# Antibody substitutions against a FeoC domain protein

The target is a transcriptional regulator HTH-type FeoC domain-containing protein from Pararhodospirillum, possibly just one domain of it: MILQRLKTTLRTRREASLGDLSREMEAAPEAVETMLDHWIARGQVEKRAPACSKSGCSCGKKTDGALYVWTGT

The starting binder is an antibody Fv: VH: EVQLVESGGGLVQPDGSLRLSCAVSGYSIFSDYRWNWIRQAPGKGLEWVASVLNNGNKRYNPSVKGRITISRDDSKNTFYLQMNSLRAEDTAVYYCARPIDDDGVEALGVWGQGTLVTVSS VL: DIQLTQSPSSLSASVGDRVTITCRASQSVQDIFSTYLNWYQQKPGKAPKLLIYAASTLQSGVPSRFSGSGSGTDFTLTISSLQPEDFATYYCQQGRNLLVTFGQGTKVEIK

In silico complex, binder last:
């Protein structure tokens, strides 16, 4: 159930940060990471470095963690 | 109704090559289902061979890795199994199959009728 | 990878008998999300037919005399009252980590 909600959320958004997903799923980042690892292992999600990793970068969500990208349909 | 039809089986010599096709009707292979090949040697059990996802992600049984390639052609609604360096132990009926859902437990609910590959010695 | 061992390899039974087949995995086929253990029936010359998925869920169109149970590494398929059309070979299969494996099969024959 929660795995399907995460899949649907990420499929719809195409990409989202760990922080955004944790807030939307109302789950701890560690729990969300475990679920994301499930989809990564299945080849449907890729983990990316945060979009802005430079010190002093003016990013809107600079501490939201890794970026996750939906690679399926 | 979803139907899977295998073709391309036949007699082949050792070290030969063969390409099997799984034509899918009633459903688009451009979907999040993991599409599978399973084989069964005469009088033996079922053995999973390979799978492919719509984004090109592939998995192989270690016993065939390096000799067998799974691929797909969305425009023909067909996926393939390219087999090279064939050996006698590759003699089997080859089935294509799809899971009942795209996020479940890999329970294979849709199967083709199978195509026989015979590697002569 | 995960090896599956079925027991028995074959059995003889009469119509109306209760039949039990076991499947043991070399490591857990269960995680916090699902149990990745499925059961199939295969008759000679035919493709396998899915009976039970996720250890205990009956596939649509499968008679209720079929049931599955178990968790972790130990699983059971039960046919409560064997019918003439149930003489076949039965396979367990696991799909954890997308590296699918099948048990060696259990042949159920008429006594």
């Amino acid at each position: 159930m929660i795995l399907q909600r995460l899949k649907t959320t990420l499929r719809t958004r195409r990409e989202a940060s760990l922080g955004d997903l944790s807030r939307e799923m109302e789950a701890a980042p560690e729990a969300v990471e475990t679920m994301l690892d499930h989809w990564i292992a299945r080849g449907q999600v890729e983990k990316r470095a945060p979009a802005c990793s430079k010190s002093g970068c003016s990013c809107g969500k600079k501490t939201d963690g890794a970026l996750y990208v939906w690679t399926g349909t | 109704e979803v139907q899977l039809v295998e073709s391309g089986g036949g007699l082949v010599q050792p070290d030969g090559s063969l390409r099997l096709s799984c034509a899918v009707s009633g459903y688009s292979i451009f979907s999040d289902y993991r599409w599978n090949w399973i084989r069964q040697a005469p009088g033996k059990g079922l053995e999973w061979v390979a799978s492919v996802l719509n984004n090109g992600n592939k998995r192989y049984n270690p016993s065939v890795k390096g000799r067998i390639t799974i691929s797909r052609d969305d425009s023909k609604n067909t996926f393939y199994l390219q087999m090279n360096s064939l050996r006698a132990e590759d003699t089997a009926v080859y089935y294509c199959a799809r899971p009942i859902d795209d996020d479940g437990v890999e329970a294979l609910g849709v199967w083709g009728q199978g195509t026989l590959v015979t590697v002569s010695s | 990878d995960i090896q599956l061992t079925q027991s028995p390899s074959s059995l003889s039974a009469s119509v109306g008998d209760r039949v039990t087949i076991t499947c043991r995995a070399s490591q857990s086929v269960q995680d916090i999300f699902s149990t990745y253990l499925n059961w199939y029936q295969q008759k000679p010359g035919k493709a396998p037919k899915l009976l039970i998925y996720a250890a205990s869920t009956l596939q649509s169109g499968v008679p209720s005399r079929f049931s599955g149970s178990g968790s972790g590494t130990d699983f059971t398929l039960t046919i409560s009252s064997l019918q003439p059309e149930d003489f076949a070979t039965y396979y367990c299969q696991q799909g954890r980590n997308l590296l699918v494996t099948f048990g060696q099969g259990t042949k159920v024959e008429i006594k």

Heavy-chain residues carry the prefix H:, light-chain residues L:, and target residues none, with numbering sequential along each chain. All structures and outcomes here come from computed predictions, not from measurements.

The site spans helices and loops. On the helices, H:D102 and H:E106 form salt bridges with K7 and R42, L:F33 rests against L3, T34 and M35, and L:L98 lies against A41 and R42. At the target's tail, T73 touches H:F30 and hydrogen-bonds with H:D32.

## Round 1: H:N55Q/H:D103Q/H:G104Y/L:Y36Q

What happens when several loops change together?

The modelled interaction gets weaker. The original residues only graze the target, around K7, H38, W39, R42 and G43. The variant cannot be placed reliably, so no single substitution can be blamed.

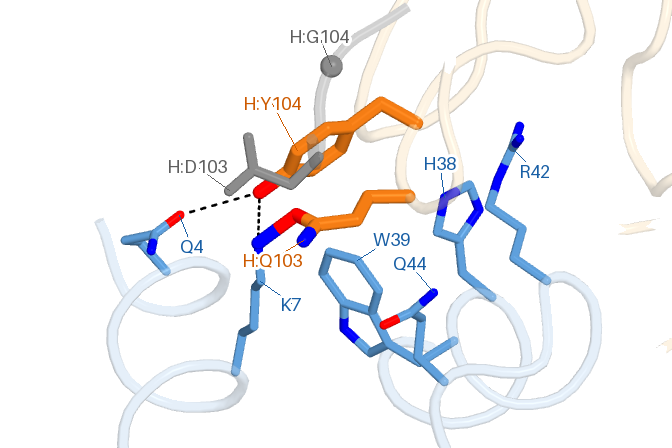
H:D103Q and H:G104Y near K7, W39 and R42, with old side chains gray, new ones orange and target residues blue. The close-ups each come from a single predicted structure, whose polar contacts are dashed; only those that persist from model to model count as bonds in the text.

## Round 2: H:L53F/L:V100W

How do larger, aromatic side chains fare here?

The pair underperforms in silico. H:L53 in CDR-H2 brushes R42 and G43, while L:V100 in CDR-L3 has no lasting target contact. With the variant's position uncertain, their effects cannot be separated.

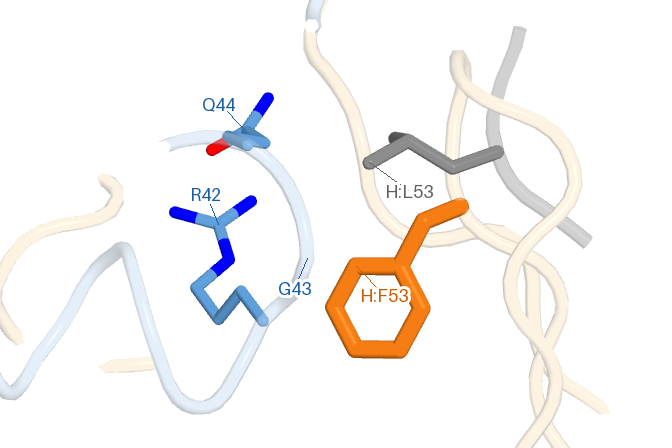
H:L53F beside R42, G43 and Q44.

## Round 3: H:L53G/H:N54D/L:F33L/L:L98K

What follows from altering both size and charge?

Predicted affinity decreases, and no dependable complex emerges. L:F33L removes the ring lying on L3, T34 and M35, while L:L98K puts a positive charge where leucine meets R42. Either could hurt, as could the CDR-H2 changes near G43 and the tail.

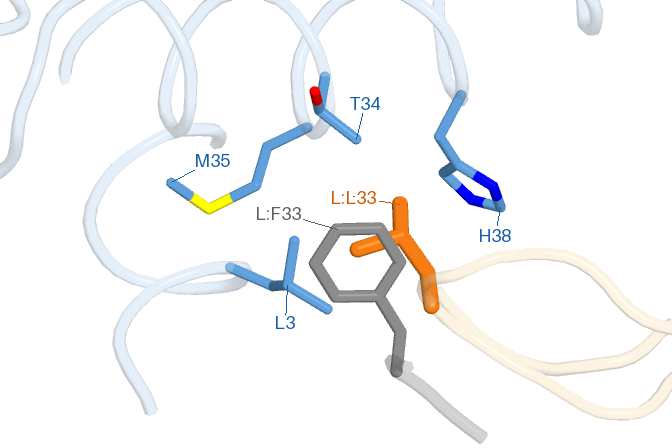
L:F33L with L3, T34, M35 and H38.

## Round 4: L:V100W

What does this tryptophan do alone?

It is computed to be unfavorable, and the binding mode becomes uncertain. The valine makes no steady target contact, so contacts do not explain the result.

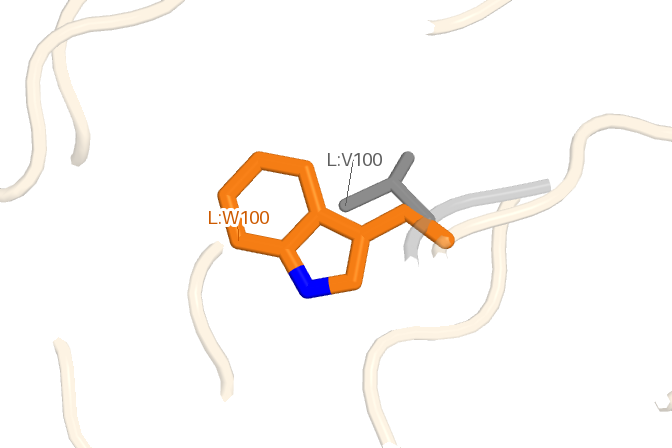
L:V100W laid onto the earlier design's pose, with no target residue close enough to draw.

## Round 5: H:D103T/L:F33N

How do small polar residues compare?

They give a poorer predicted binder with no trustworthy placement. Asparagine seems ill suited to the greasy L3 and M35 that phenylalanine covers, but losing the acid near K7 and R42 may also matter.

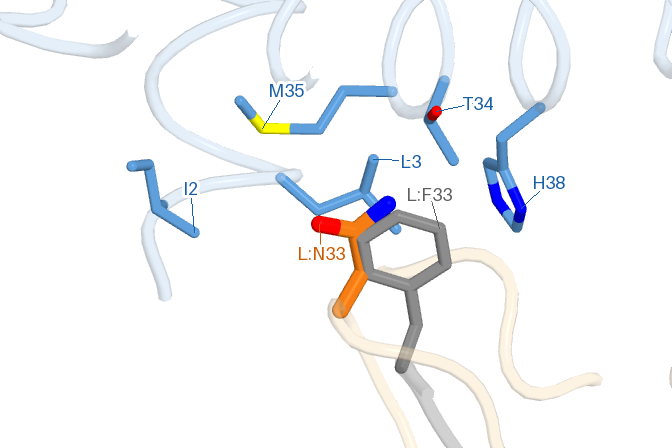
L:F33N near L3, T34 and M35.

## Round 6: H:N55G/L:F33Y

What comes of trimming one side chain and adding a hydroxyl to another?

This variant underperforms in silico and cannot be positioned with confidence. Tyrosine may be too polar or long for the patch around M35, while glycine removes a side chain that skims G43 and loosens CDR-H2.

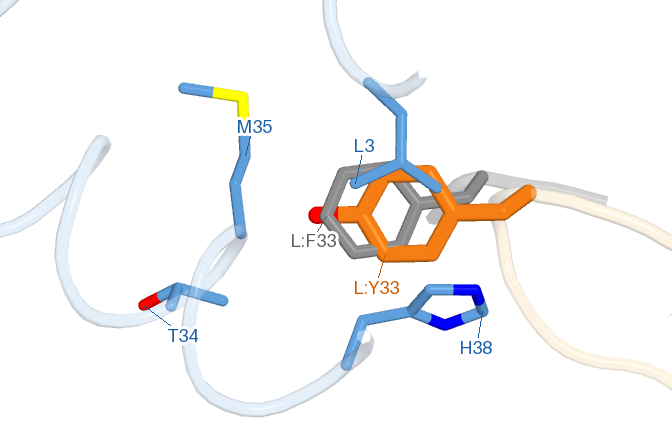
L:F33Y near L3, T34 and M35.

## Round 7: H:L53F/H:G104R

How does H:L53F behave with a different partner?

Predicted affinity increases, making this the best design so far. H:F53 lies against R42, which leucine only brushed, and aromatic rings generally suit arginine's flat, charged end. H:R104 has no lasting target contact, but H:N55 settles against G43, and backbone hydrogen bonds link H:D102 with Q44 and H:D103 with H38. Both substitutions carry forward, neither with sole credit.

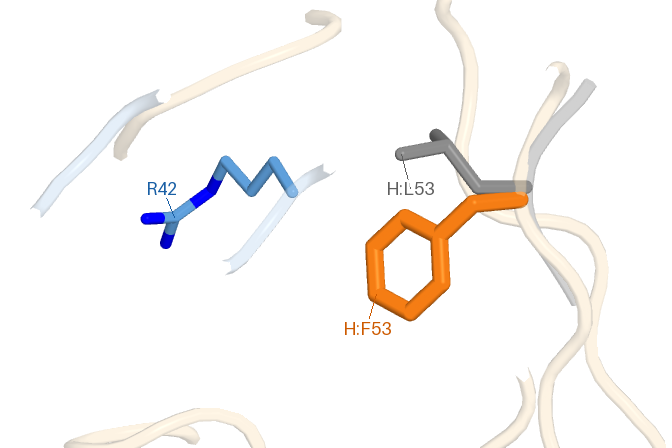
H:L53F beside R42, with the old binder laid onto the new pose.

## Round 8: H:N54H/H:D103Q/H:R104D/H:L108F

What results from adding a histidine and rearranging CDR-H3?

The modelled interaction gets stronger, and all these substitutions are kept. Where asparagine grazed T73, H:H54 nestles against T71 and G72, hydrogen-bonding to T71 and the backbones of G43 and T71.

H:D104 takes over the K7 salt bridge and hydrogen bonds with H38 and W39, roles previously held by H:D103. H:Q103 merely brushes Q44, and H:F108 makes no steady contact. As the binder shifts, L:I32 reaches L3, while H:F30 leaves T73, H:D32 leaves Q44 and H:D102 releases K7.

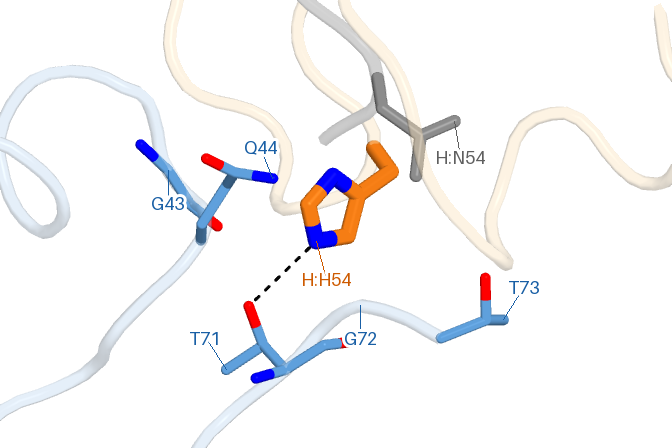
H:N54H among G43, T71 and G72.

## Round 9: H:H54N/H:E106Y/L:Y36L/L:L98F

What if histidine reverts while other loops change?

Predicted affinity decreases sharply, leaving no reliable complex. The substitutions remove the histidine bonded to T71 and the acid paired with R42, enlarge the leucine against A41, and replace a tyrosine skimming H38. Several losses may add up.

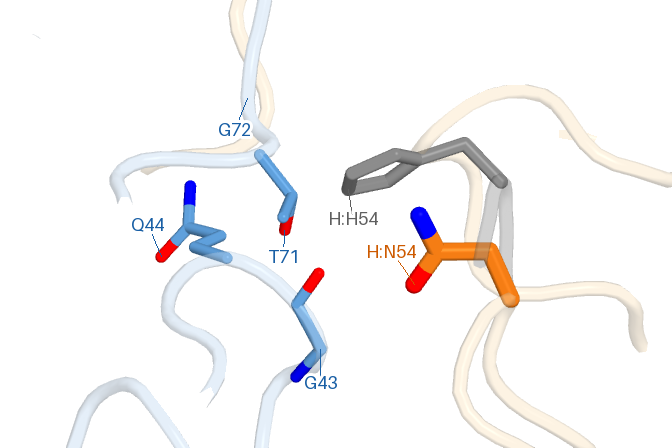
H:H54N near G43, T71 and G72.

## Round 10: H:H54S/H:N55L

How do serine and leucine fare in CDR-H2?

The result is a much poorer predicted binder whose placement is unclear. Serine is probably too short to link G43 and T71 as histidine does, and leucine replaces a polar side chain against G43.

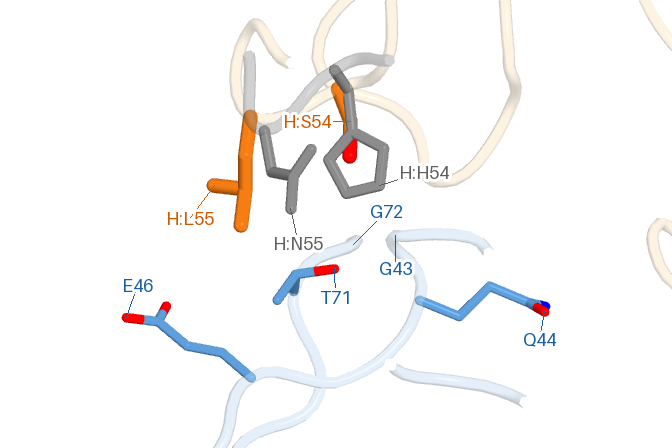
H:H54S and H:N55L near G43, E46 and T71.

## Round 11: H:F53M/L:L98I

What do other hydrophobic shapes do?

They are computed to be strongly unfavorable. H:M53 lies on G43 and Q44 instead of R42, and L:I98 keeps R42 but loses A41. The binder shifts, and H:H54 loses hydrogen bonds to G43 and T71. New bonds from H:N55 to those residues, and from H:R34 to the R42 backbone, apparently do not compensate, suggesting that shape matters beyond hydrophobicity.

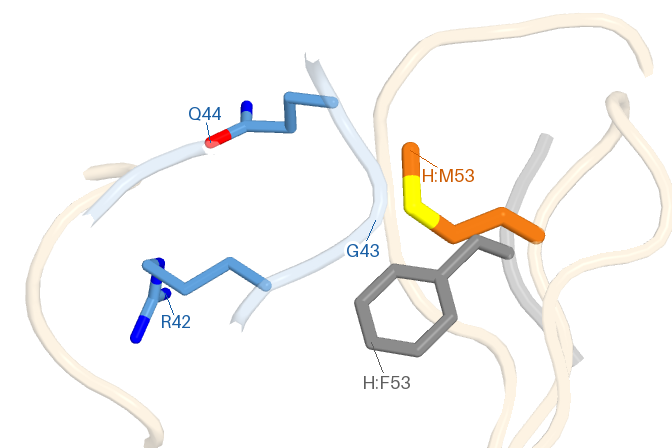
H:F53M near R42, G43 and Q44, with the old binder laid onto the new pose.

## Round 12: H:H54N

What does this reversion do by itself?

The modelled interaction weakens. Asparagine still bonds to the G43 backbone but loses T71 and G72. L:L98 also slips off A41, while H:N55 gains a bond to the I40 backbone. This isolates a benefit of histidine, probably its ability to join both target loops.

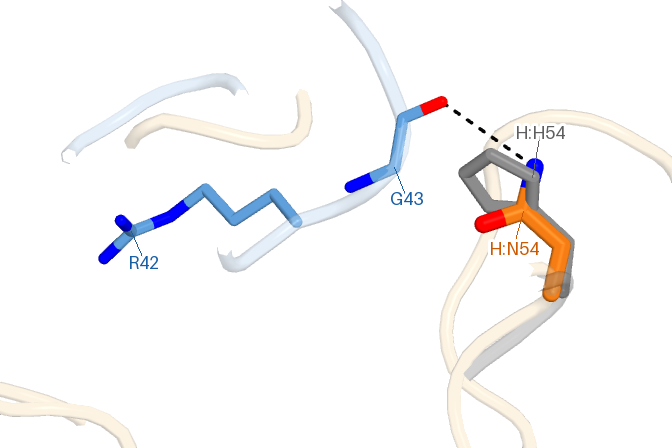
H:H54N near R42 and G43, with the old binder laid onto the new pose.

## Round 13: H:R59H/H:E106L

What is the effect of replacing these charged residues?

The variant underperforms in silico. Histidine at H:59 grazes A41 just as arginine did, whereas H:L106 cannot keep the R42 salt bridge, the likelier cause. H:N55 trades G43 for a hydrogen bond with E46, H:F53 gains G43, and H:D104 adds a backbone bond with R42, without offsetting the loss.

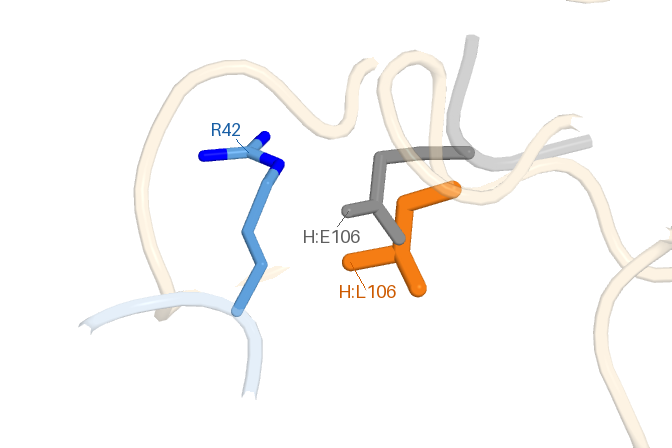
H:E106L beside R42.

## Round 14: H:N55Y/H:N57L/H:D104V/L:L98D

How does swapping polar and nonpolar character play out?

The modelled interaction gets far weaker, with no credible arrangement. Valine cannot reproduce H:D104's bonds to K7, H38 and W39, and aspartate removes the leucine covering A41 and R42. The bulkier tyrosine near G43, or leucine at the non-contacting H:57, may contribute too.

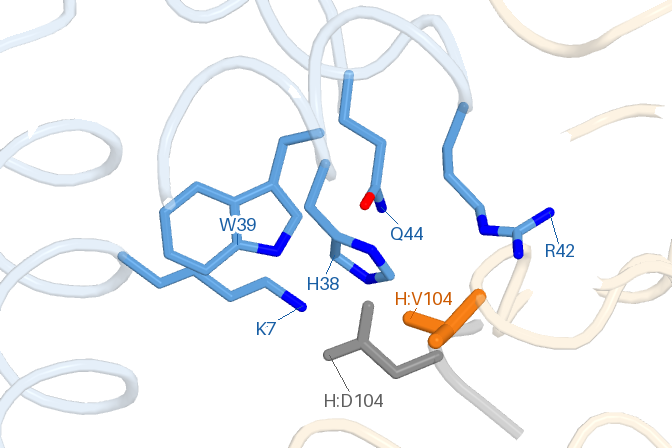
H:D104V near K7, H38 and W39.

## Round 15: L:V100W

What does tryptophan do in the current background?

It outperforms the best design so far in silico and is retained. Like valine, it makes no steady target contact. However, H:R34 now rests against R42 and bonds to its backbone, while H:D104 loses its H38 bond. The effect seems indirect and, given round 4, dependent on the surrounding residues.

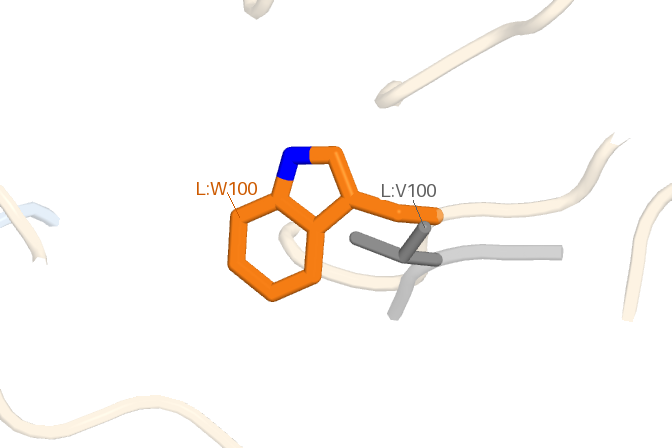
L:V100W, with no target residue near enough to draw.

## Round 16: H:Y27W/H:S31N/H:D32E/H:D102N

How do chemically similar replacements fare?

Predicted affinity decreases greatly. H:D32 touches G72 and hydrogen-bonds with T73, but the longer glutamate holds neither. H:W27 loses a faint T73 contact, H:N31 only skims T73, and H:102 remains out of contact. H:R34 also releases R42, and H:H54 loses its G43 bond. A disturbed CDR-H1 is a plausible cause, though no substitution is isolated.

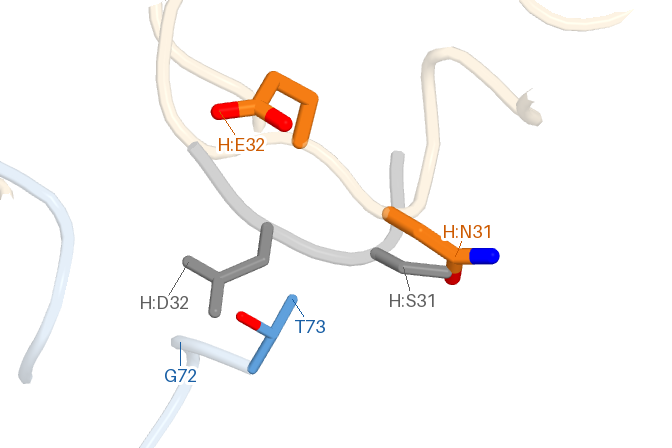
H:D32E and H:S31N near G72 and T73.

## The resulting design

The best overall is the round 15 design, carrying H:L53F/H:N54H/H:D103Q/H:G104D/H:L108F/L:V100W. It is a far better predicted binder than the start, with a moderately confident interface.

Its sequence is: VH: EVQLVESGGGLVQPDGSLRLSCAVSGYSIFSDYRWNWIRQAPGKGLEWVASVFHNGNKRYNPSVKGRITISRDDSKNTFYLQMNSLRAEDTAVYYCARPIDDQDVEAFGVWGQGTLVTVSS VL: DIQLTQSPSSLSASVGDRVTITCRASQSVQDIFSTYLNWYQQKPGKAPKLLIYAASTLQSGVPSRFSGSGSGTDFTLTISSLQPEDFATYYCQQGRNLLWTFGQGTKVEIK

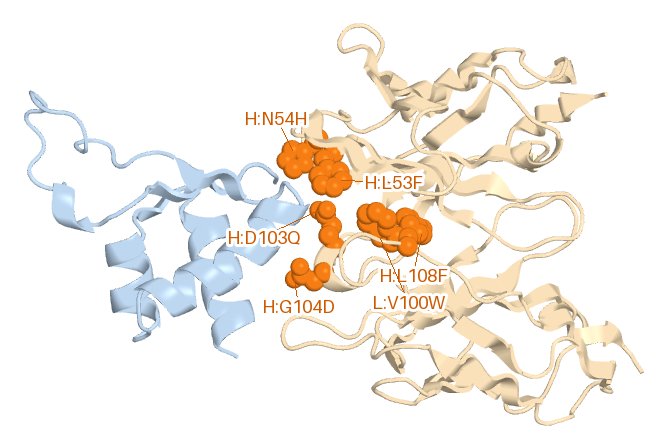
The final complex, with the target pale blue, the binder pale orange and side chains differing from the start as orange spheres.

## What does this target want from a binder?

The predictions favor surrounding R42 with an aromatic ring at H:53, an acid at H:106, arginine at H:34 and leucine at L:98, which also covers A41. They favor aspartate at H:104 for K7 and W39, histidine at H:54 to link G43 with T71, and a short acid at H:32 for G72 and T73. On the hydrophobic side, L:F33 covers L3, M35, H38 and W39, helped by L:I32 at L3.

The predictions disfavor shortening H:54, removing or lengthening those acids, and replacing L:F33 or L:L98, although only the H:54 preference among these is tested alone. Tryptophan at L:100 is favored only in the later background, so even a residue outside the interface should be judged in context.